# Side-chain swaps in a minibinder against a Leuconostoc plasmid mobilization protein

The target was a plasmid mobilization protein from Leuconostoc.

Target sequence: MLNNAPNREKNIQKKIFVSKDENEKITKIMAQVGSHNFSDYARKRLTDKKIYHLDLTEIKEITVAISSEYTELQKIGNNINQIAKSLNSSATEATKEMLSAYENELNVLQKALRKKLKKAVDGK

Starting binder sequence: LDEVVAELDRLVEEHPDSPDVLVGAFLAKQAIKLYRTMAEILGFSDEAEREFAEAALDGVEAVAAGERDPNEMLSDMRDVHLRILRRLQ

Structure prediction before any mutation:
């Protein structure tokens, strides 16, 4: 009677119950991202690689970490640009040498950030 | 993001005498590495990745065109990255 669609790839049903407040939040989030298909939205959220609940404090801490990395990149860009603009026809080669020197330092900083963030996330 | 990195390399080859393009492409690649680390650990969506990739390419192309400097590009990429992060709240 109800199941006259025998060739469905997605044929396993999952059900949830939500509170009124939870339903309002789900509806708001789906509207913000333009999603009209609850099943598609729910599958994407549930099959993400990691499940995290980041509170406001944690978002602020990660925001500071990301912003600090961009600040370091901007300082490098400023330093190289000031030196390279003062050079003649060899400015490009001098720029390549300076970028190469910074790359190892940046790799060390990124590895430290990765380790710190992964430790914080794994504690959940 | 691999396609964006390849396009950044092509832009550097097309502008061999421009330190701005060299610096812009280098800094965009570093921002992409940061994004990949955050996406791997926090689980950003495929749509977020396309949004960030577009910002990176548009930014370096604007630097190559002389319309933006690398710091303006980085500010735009940072804003996109942080907007993506806030979606996890």
């Amino acid at each position: 009677m109800l199941n006259n669609a025998p060739n469905r790839e997605k044929n396993i049903q999952k059900k949830i119950f939500v509170s009124k407040d939870e339903n309002e939040k789900i509806t708001k989030i789906m509207a913000q991202v333009g999603s009209h298909n609850f099943s598609d939205y729910a599958r994407k959220r549930l099959t993400d690689k990691k499940i995290y609940h980041l509170d406001l404090t944690e978002i602020k801490e990660i925001t500071v970490a990301i912003s600090s990395e961009y600040t370091e990149l901007q300082k490098i860009g400023n330093n190289i640009n000031q030196i390279a603009k003062s050079l003649n026809s060899s400015a490009t080669e001098a720029t390549k040498e300076m970028l190469s020197a910074y790359e190892n330092e940046l790799n060390v900083l990124q590895k430290a950030l990765r380790k710190k963030l992964k430790k914080a996330v794994d504690g959940k | 993001l691999d396609e964006v990195v390849a396009e950044l390399d092509r832009l550097v080859e097309e502008h061999p005498d421009s330190p701005d393009v060299l610096v812009g492409a280098f800094l965009a690649k570093q921002a992409i590495k940061l994004y990949r680390t955050m996406a791997e650990i926090l689980g950003f969506s495929d749509e977020a990745e396309r949004e960030f990739a577009e910002a990176a390419l548009d930014g370096v192309e604007a630097v190559a065109a002389g319309e933006r400097d690398p710091n303006e590009m980085l500010s735009d990429m940072r804003d996109v990255h942080l907007r993506i992060l806030r979606r996890l709240q």

All structures and outcomes below were computed, and none was confirmed by experiment.

## Step 1: P19V

The P19V variant of the binder gained predicted affinity over the starting design. In the binder's second helix, proline had rested against target A91. Valine kept that contact and also reached target A84 and T92, so its branched, nonpolar side chain probably covered this patch of small residues more fully. The variant became the working design.

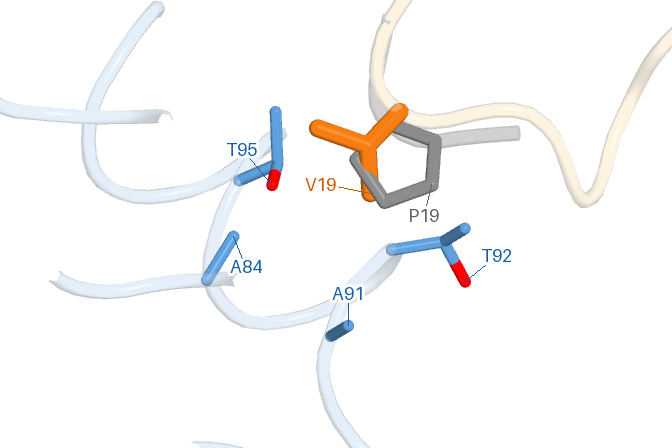
P19V beside target A84, A91, T92 and T95, with the old side chain gray, the new one orange and target residues blue. Dashes in these pictures mark polar contacts in a single prediction; the text follows the consensus of the predictions, so the two can differ.

## Step 2: L82F

L82F in the binder was expected to leave affinity essentially intact. Leucine, in the fourth helix, lay against target T63 and I66, and the larger phenylalanine extended to S67. Elsewhere, binder N71 met target G77, but binder K33 lost its hydrogen bond to target N107, and binder M38 parted from target L113 and L117. These changes may have offset one another, and the swap was not kept.

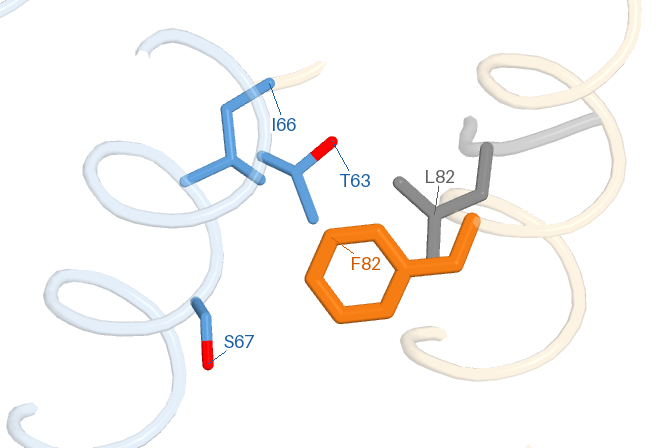
L82F with target T63, I66 and S67.

## Step 3: V23T+Q30N+L82F

The predicted binding outcome for V23T+Q30N+L82F, compared with the working design, was a gain. In the second helix, V23 had leaned on target I80, which the more polar threonine only grazed. The shorter N30 preserved glutamine's contacts with target L73 and L106, and F82 again added target S67. Binder D17 acquired a backbone hydrogen bond to target T92.

Since L82F alone had made little difference, the benefit presumably involved one of the other swaps or the combination. All three were carried forward.

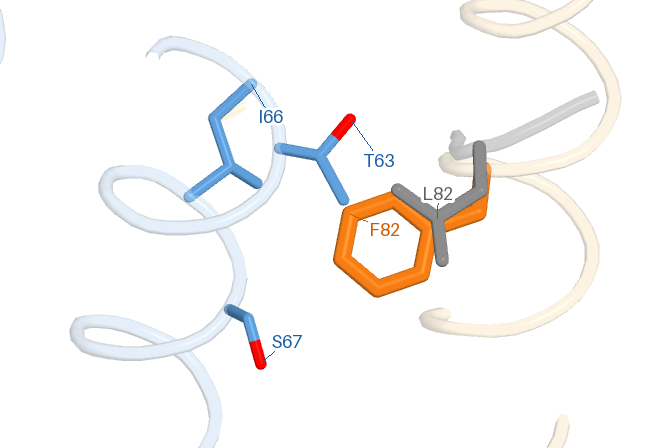
L82F, one of the three swaps, near target T63, I66 and S67.

## Step 4: M38A+R50E+D76E

The M38A+R50E+D76E form was predicted to grip the target more tightly. Methionine in the second helix had pressed on target I66, whereas alanine only brushed I66 and L117. Binder positions 50 and 76, in the third and fourth helices, had no stable contact with the target before or after.

The contacts did not explain the gain. Relief of crowding at position 38 was one possibility, and a more negative binder facing a lysine-rich target was another. All three swaps entered the working design.

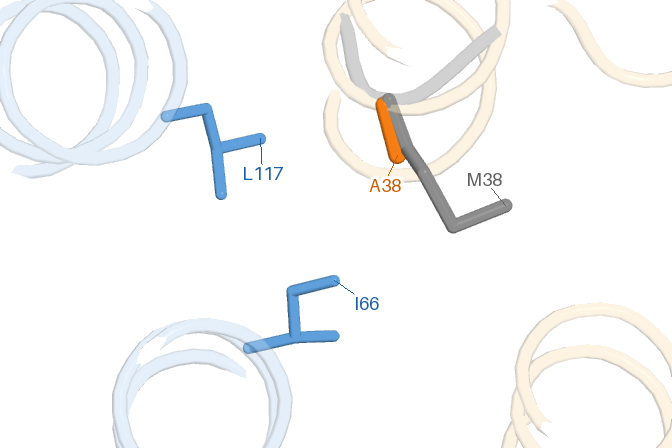
M38A opposite target I66 and L117.

## Step 5: T23I

For the T23I variant, modelled binding was on par with that of the working design. Threonine by now sat against target I80, and isoleucine added target N81 and T95, while binder V19 lost its own contact with T95. The larger hydrophobic side chain may partly have taken over surface that was already covered. T23 stayed.

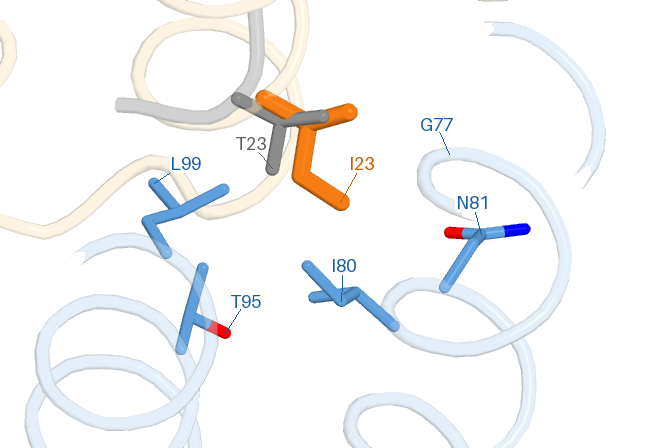
T23I among target G77, I80, N81, T95 and L99.

## Step 6: F44Y

The F44Y variant kept about the same predicted affinity. This binder loop residue skimmed target K49 as phenylalanine, and both K49 and I66 as tyrosine. The added hydroxyl formed no hydrogen bond with the target, which may be why it mattered little. The working design retained F44.

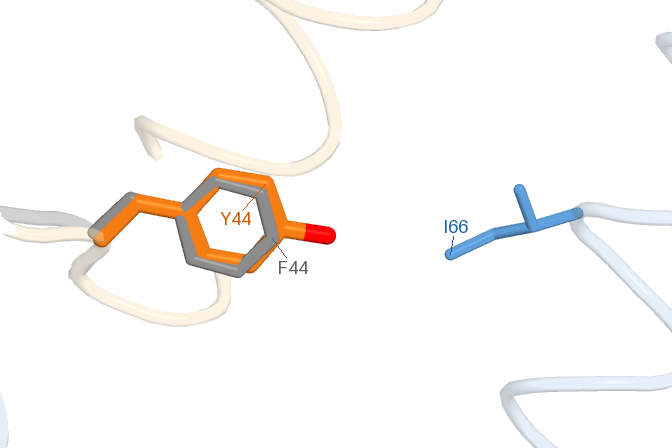
F44Y near target I66.

## Step 7: S18R+F26M+L34Y

S18R+F26M+L34Y in the binder was expected to lower affinity. Loop position 18 merely traded a glancing contact with target T92 for one with A91. In the second helix, F26 had spanned target I76, L99 and L106, and methionine let go of I76. Y34 kept leucine's contacts with target E69 and Y70 and added L73.

A flexible chain may have filled the hydrophobic patch at position 26 less well than a ring, although that swap was not tested alone. None of the three was kept.

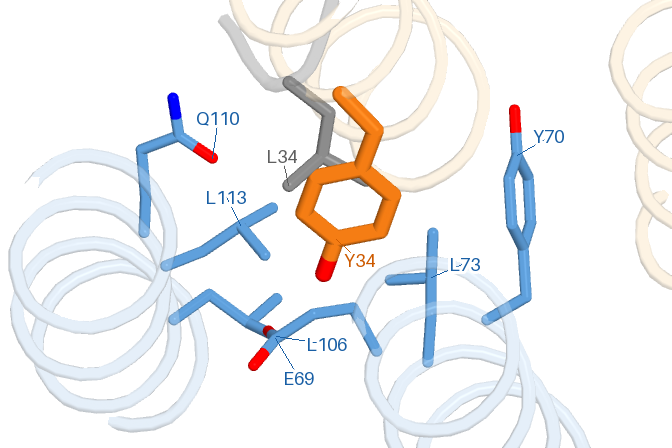
L34Y with target E69, Y70, L73, L106, Q110 and L113.

## Step 8: V19I+L74M+Q89A

Against the working design, the computed outcome for V19I+L74M+Q89A was a wash. V19 had been touching target K85, A91 and T95, but isoleucine held only A91. M74, in the fourth helix, matched leucine's contacts with target Y70, L73 and Q74, and the terminal A89 met target I59 as glutamine had. New hydrogen bonds from binder N71 and S75 to target Q74 may have balanced the thinner packing at position 19. The swaps were set aside.

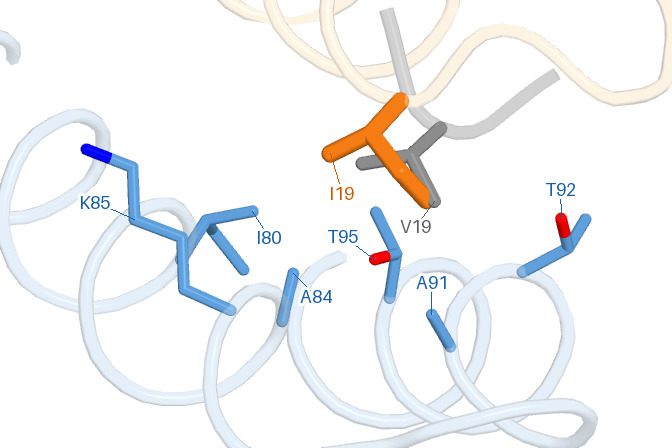
V19I amid target I80, A84, K85, A91, T92 and T95.

## Step 9: P16M

The P16M form was modelled as holding the target about as tightly as the working design. In this binder loop, proline and methionine alike made only faint contact with target T92 and K96. The position was probably too peripheral for a longer nonpolar chain to become buried, and proline remained.

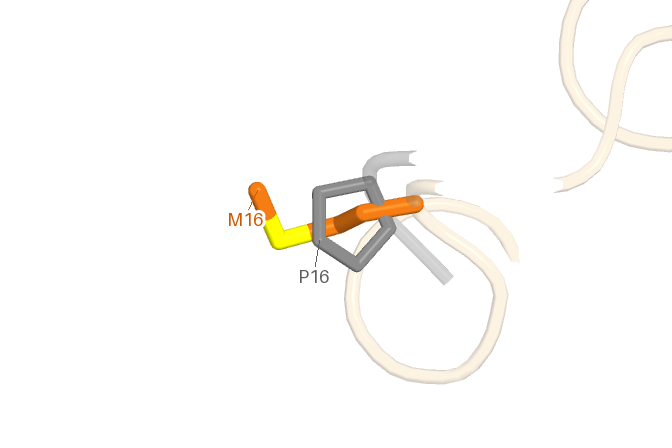
P16M, with no target residue near enough to be drawn.

## Step 10: L34A+I41V+F82M

For L34A+I41V+F82M, predicted binding was level with that of the working design. Alanine gave up most of L34's packing against target E69 and Y70. V41, in the second helix, kept target L117 and K118, lost R114 and made a backbone hydrogen bond to Y52. M82 stayed on target I66 and exchanged S67 for Y70.

Binder R78 also formed hydrogen bonds to target T71 and the backbone of S67, possibly compensating for the smaller side chains. The working design did not change.

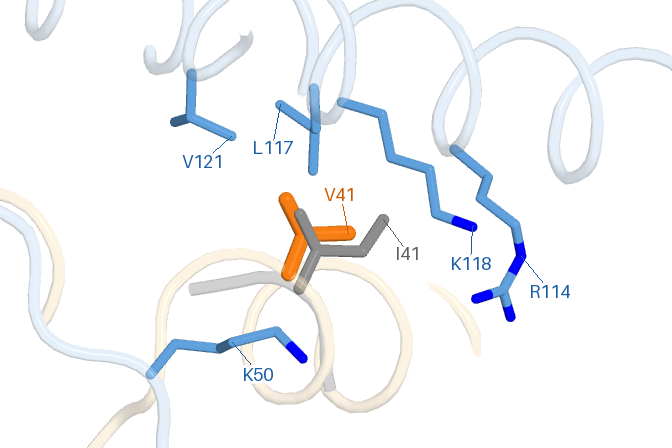
I41V beside target K50, R114, L117, K118 and V121.

## Step 11: L27F+K33F+R78I

The L27F+K33F+R78I variant lost a great deal of predicted affinity. In the second helix, F27 added target G77 to leucine's contact with L73. F33 settled against target Q110 and R114, where lysine had only skirted N107 and Q110. In the fourth helix, I78 kept arginine's contact with target Y70 and added Q74.

Binder T37, however, lost its hydrogen bond to target Q110 and its contact with R114. The new rings may have disturbed the fit, or removing two charged groups may have been costly at partly polar sites. All three swaps were discarded.

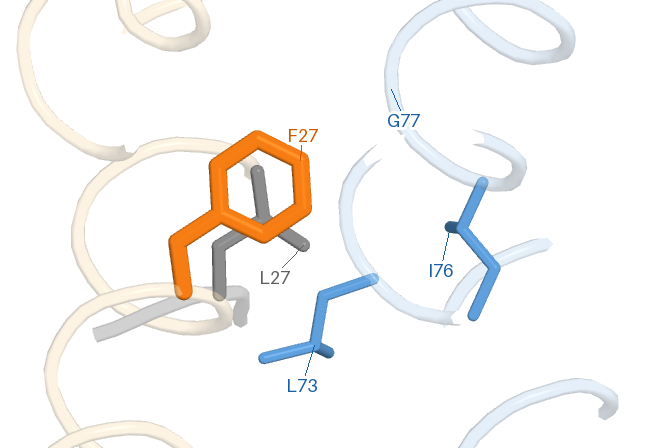
L27F facing target L73, I76 and G77.

## Step 12: L34K+I41F+F52Y

L34K+I41F+F52Y was expected to leave the binder's affinity much as it was. K34 gave up leucine's contact with target Y70, but met L113, formed a salt bridge with E69 and hydrogen-bonded to Q110. F41 added target V121 to isoleucine's contacts. In the third helix, Y52 turned a marginal contact with target Y70 into a hydrogen bond.

Meanwhile, binder L74 and F82 lost contact with target Y70 and I66, respectively. That loss, along with the cost of stripping water from polar groups, may have cancelled the new bonds. The swaps were not adopted.

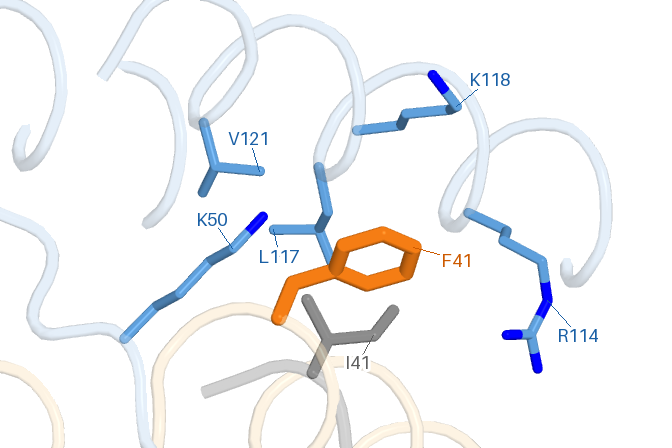
I41F with target K50, R114, L117, K118 and V121.

## Step 13: L27V+L42I+N71E

Relative to the working design, the predicted outcome for L27V+L42I+N71E was a loss. In the second helix, V27 and I42 still met target L73 and I62, as the leucines had. In the fourth, N71 had lain against target G77 and hydrogen-bonded to N78, while glutamate hardly reached N78.

Losing the amide's interactions was the most visible change, though the two beta-branched replacements could also have suited the helix less well. The working design stood.

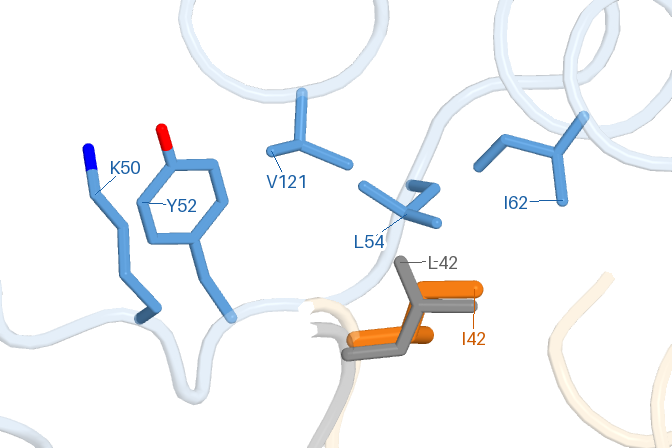
L42I among target K50, Y52, L54, I62 and V121.

## Step 14: F26Y+A38I+R78I

The F26Y+A38I+R78I form was predicted to grip the target less tightly. Y26 kept target L99 and L106 and hydrogen-bonded to the L99 backbone, but lost I76. I38 pressed on target I66, L113 and L117, where alanine had made little contact, and I78 again added target Q74. Binder L42 came away from target I62.

As in step 7, a change at position 26 cost the contact with target I76, and renewed bulk at 38 may have displaced binder L42. Neither explanation was isolated, and the swaps were dropped.

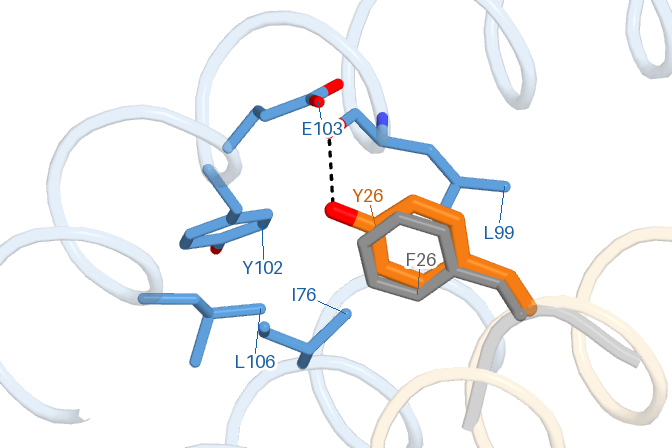
F26Y beside target I76, L99, Y102, E103 and L106.

## Step 15: F26Y+L42W+F44E

For F26Y+L42W+F44E, computed binding was far weaker than that of the working design. Beforehand, F26 had covered target I76, L99 and L106, L42 had rested on target I62, and F44 had grazed target K49. The variant could not be placed reliably on the target, so its contacts offered no explanation. Tryptophan may have been too large for position 42, but this was conjecture. None of the swaps was retained.

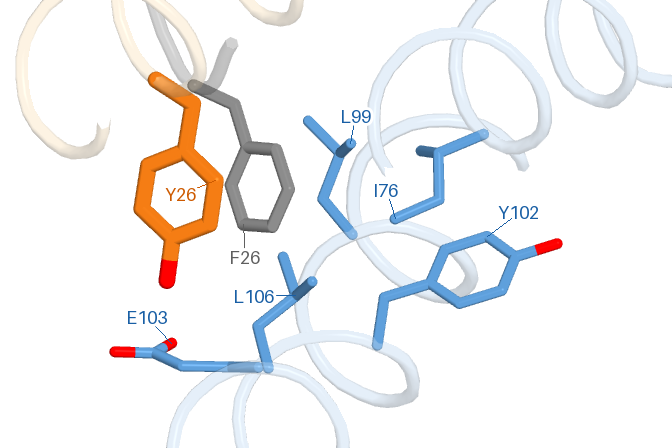
F26Y, with the variant laid onto the earlier design's pose, near target I76, L99, Y102, E103 and L106.

## Step 16: H15N+K33R+R86H

The H15N+K33R+R86H variant gained predicted affinity. Loop position 15 had no lasting target contact as either residue. R33 lay against target Q110, which lysine had only brushed. In the fourth helix, H86 hydrogen-bonded to target T63, where arginine had found no steady partner, and binder L88 gained contact with target L54.

Better-placed polar side chains on both contact helices plausibly helped, although their shares could not be separated. All three swaps were kept.

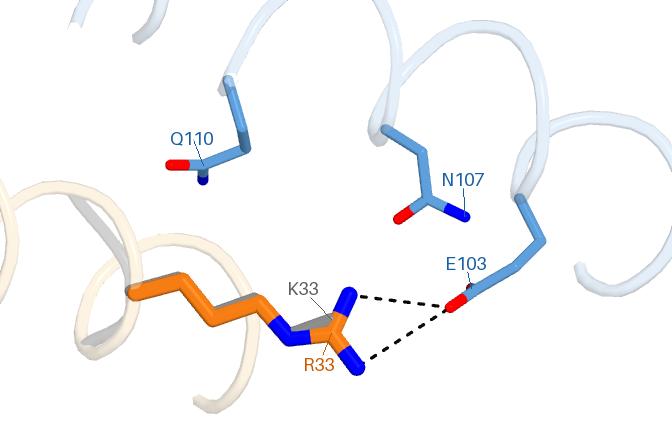
K33R with target E103, N107 and Q110.

## The design carrying H15N+P19V+V23T+Q30N+K33R+M38A+R50E+D76E+L82F+R86H

The best design overall combined the swaps of steps 1, 3, 4 and 16. Its predicted binding was far better than that of the starting binder, and its interface was modelled with confidence.

Final binder sequence: LDEVVAELDRLVEENPDSVDVLTGAFLAKNAIRLYRTAAEILGFSDEAEEEFAEAALDGVEAVAAGERDPNEMLSEMRDVHFRILHRLQ

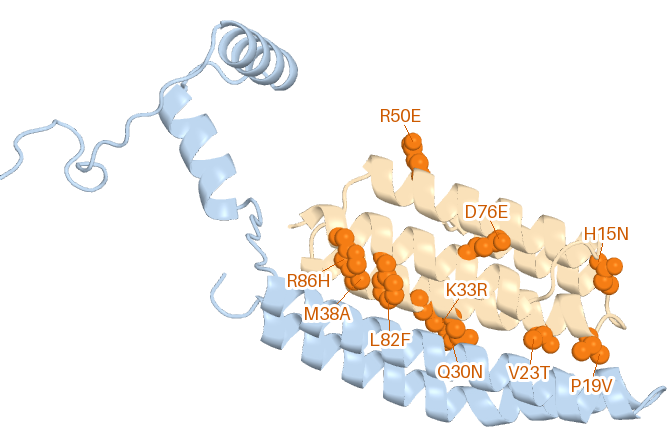
The whole final complex, with the target pale blue, the binder pale orange and side chains that differ from the start as orange spheres.

## What this target wants from a binder

The predictions favored a largely hydrophobic face built from the binder's second and fourth helices. Phenylalanine at 26 bridged target I76, L99 and L106, leucine at 27 met L73 and I76, and leucine at 42 met I62. Every variant that altered one of these binder residues fared worse, although always alongside other swaps. Valine at 19, near target A91, gave the only predicted gain traced to a single swap. Binder A31, L34, L74, R78 and H81 surrounded target Y70, while binder I41, F82 and L85 extended the nonpolar face.

Around that core, the favored design used polar side chains. Binder D20 and E40 formed salt bridges with target K85 and R114, binder N71 and H86 hydrogen-bonded to target N78 and T63, and binder R33 lay on target Q110. Smaller residues at 30 and 38 accompanied predicted gains, and binder positions 16, 23, 34, 41 and 82 tolerated some variety.

The predictions argued against replacing binder F26, L27 or L42, and against combinations that put isoleucine at 38 or 78, an aromatic ring at 33 or 34, or glutamate at 44 or 71. Extra bulk or hydrogen bonds often brought no predicted benefit when existing packing was lost in exchange.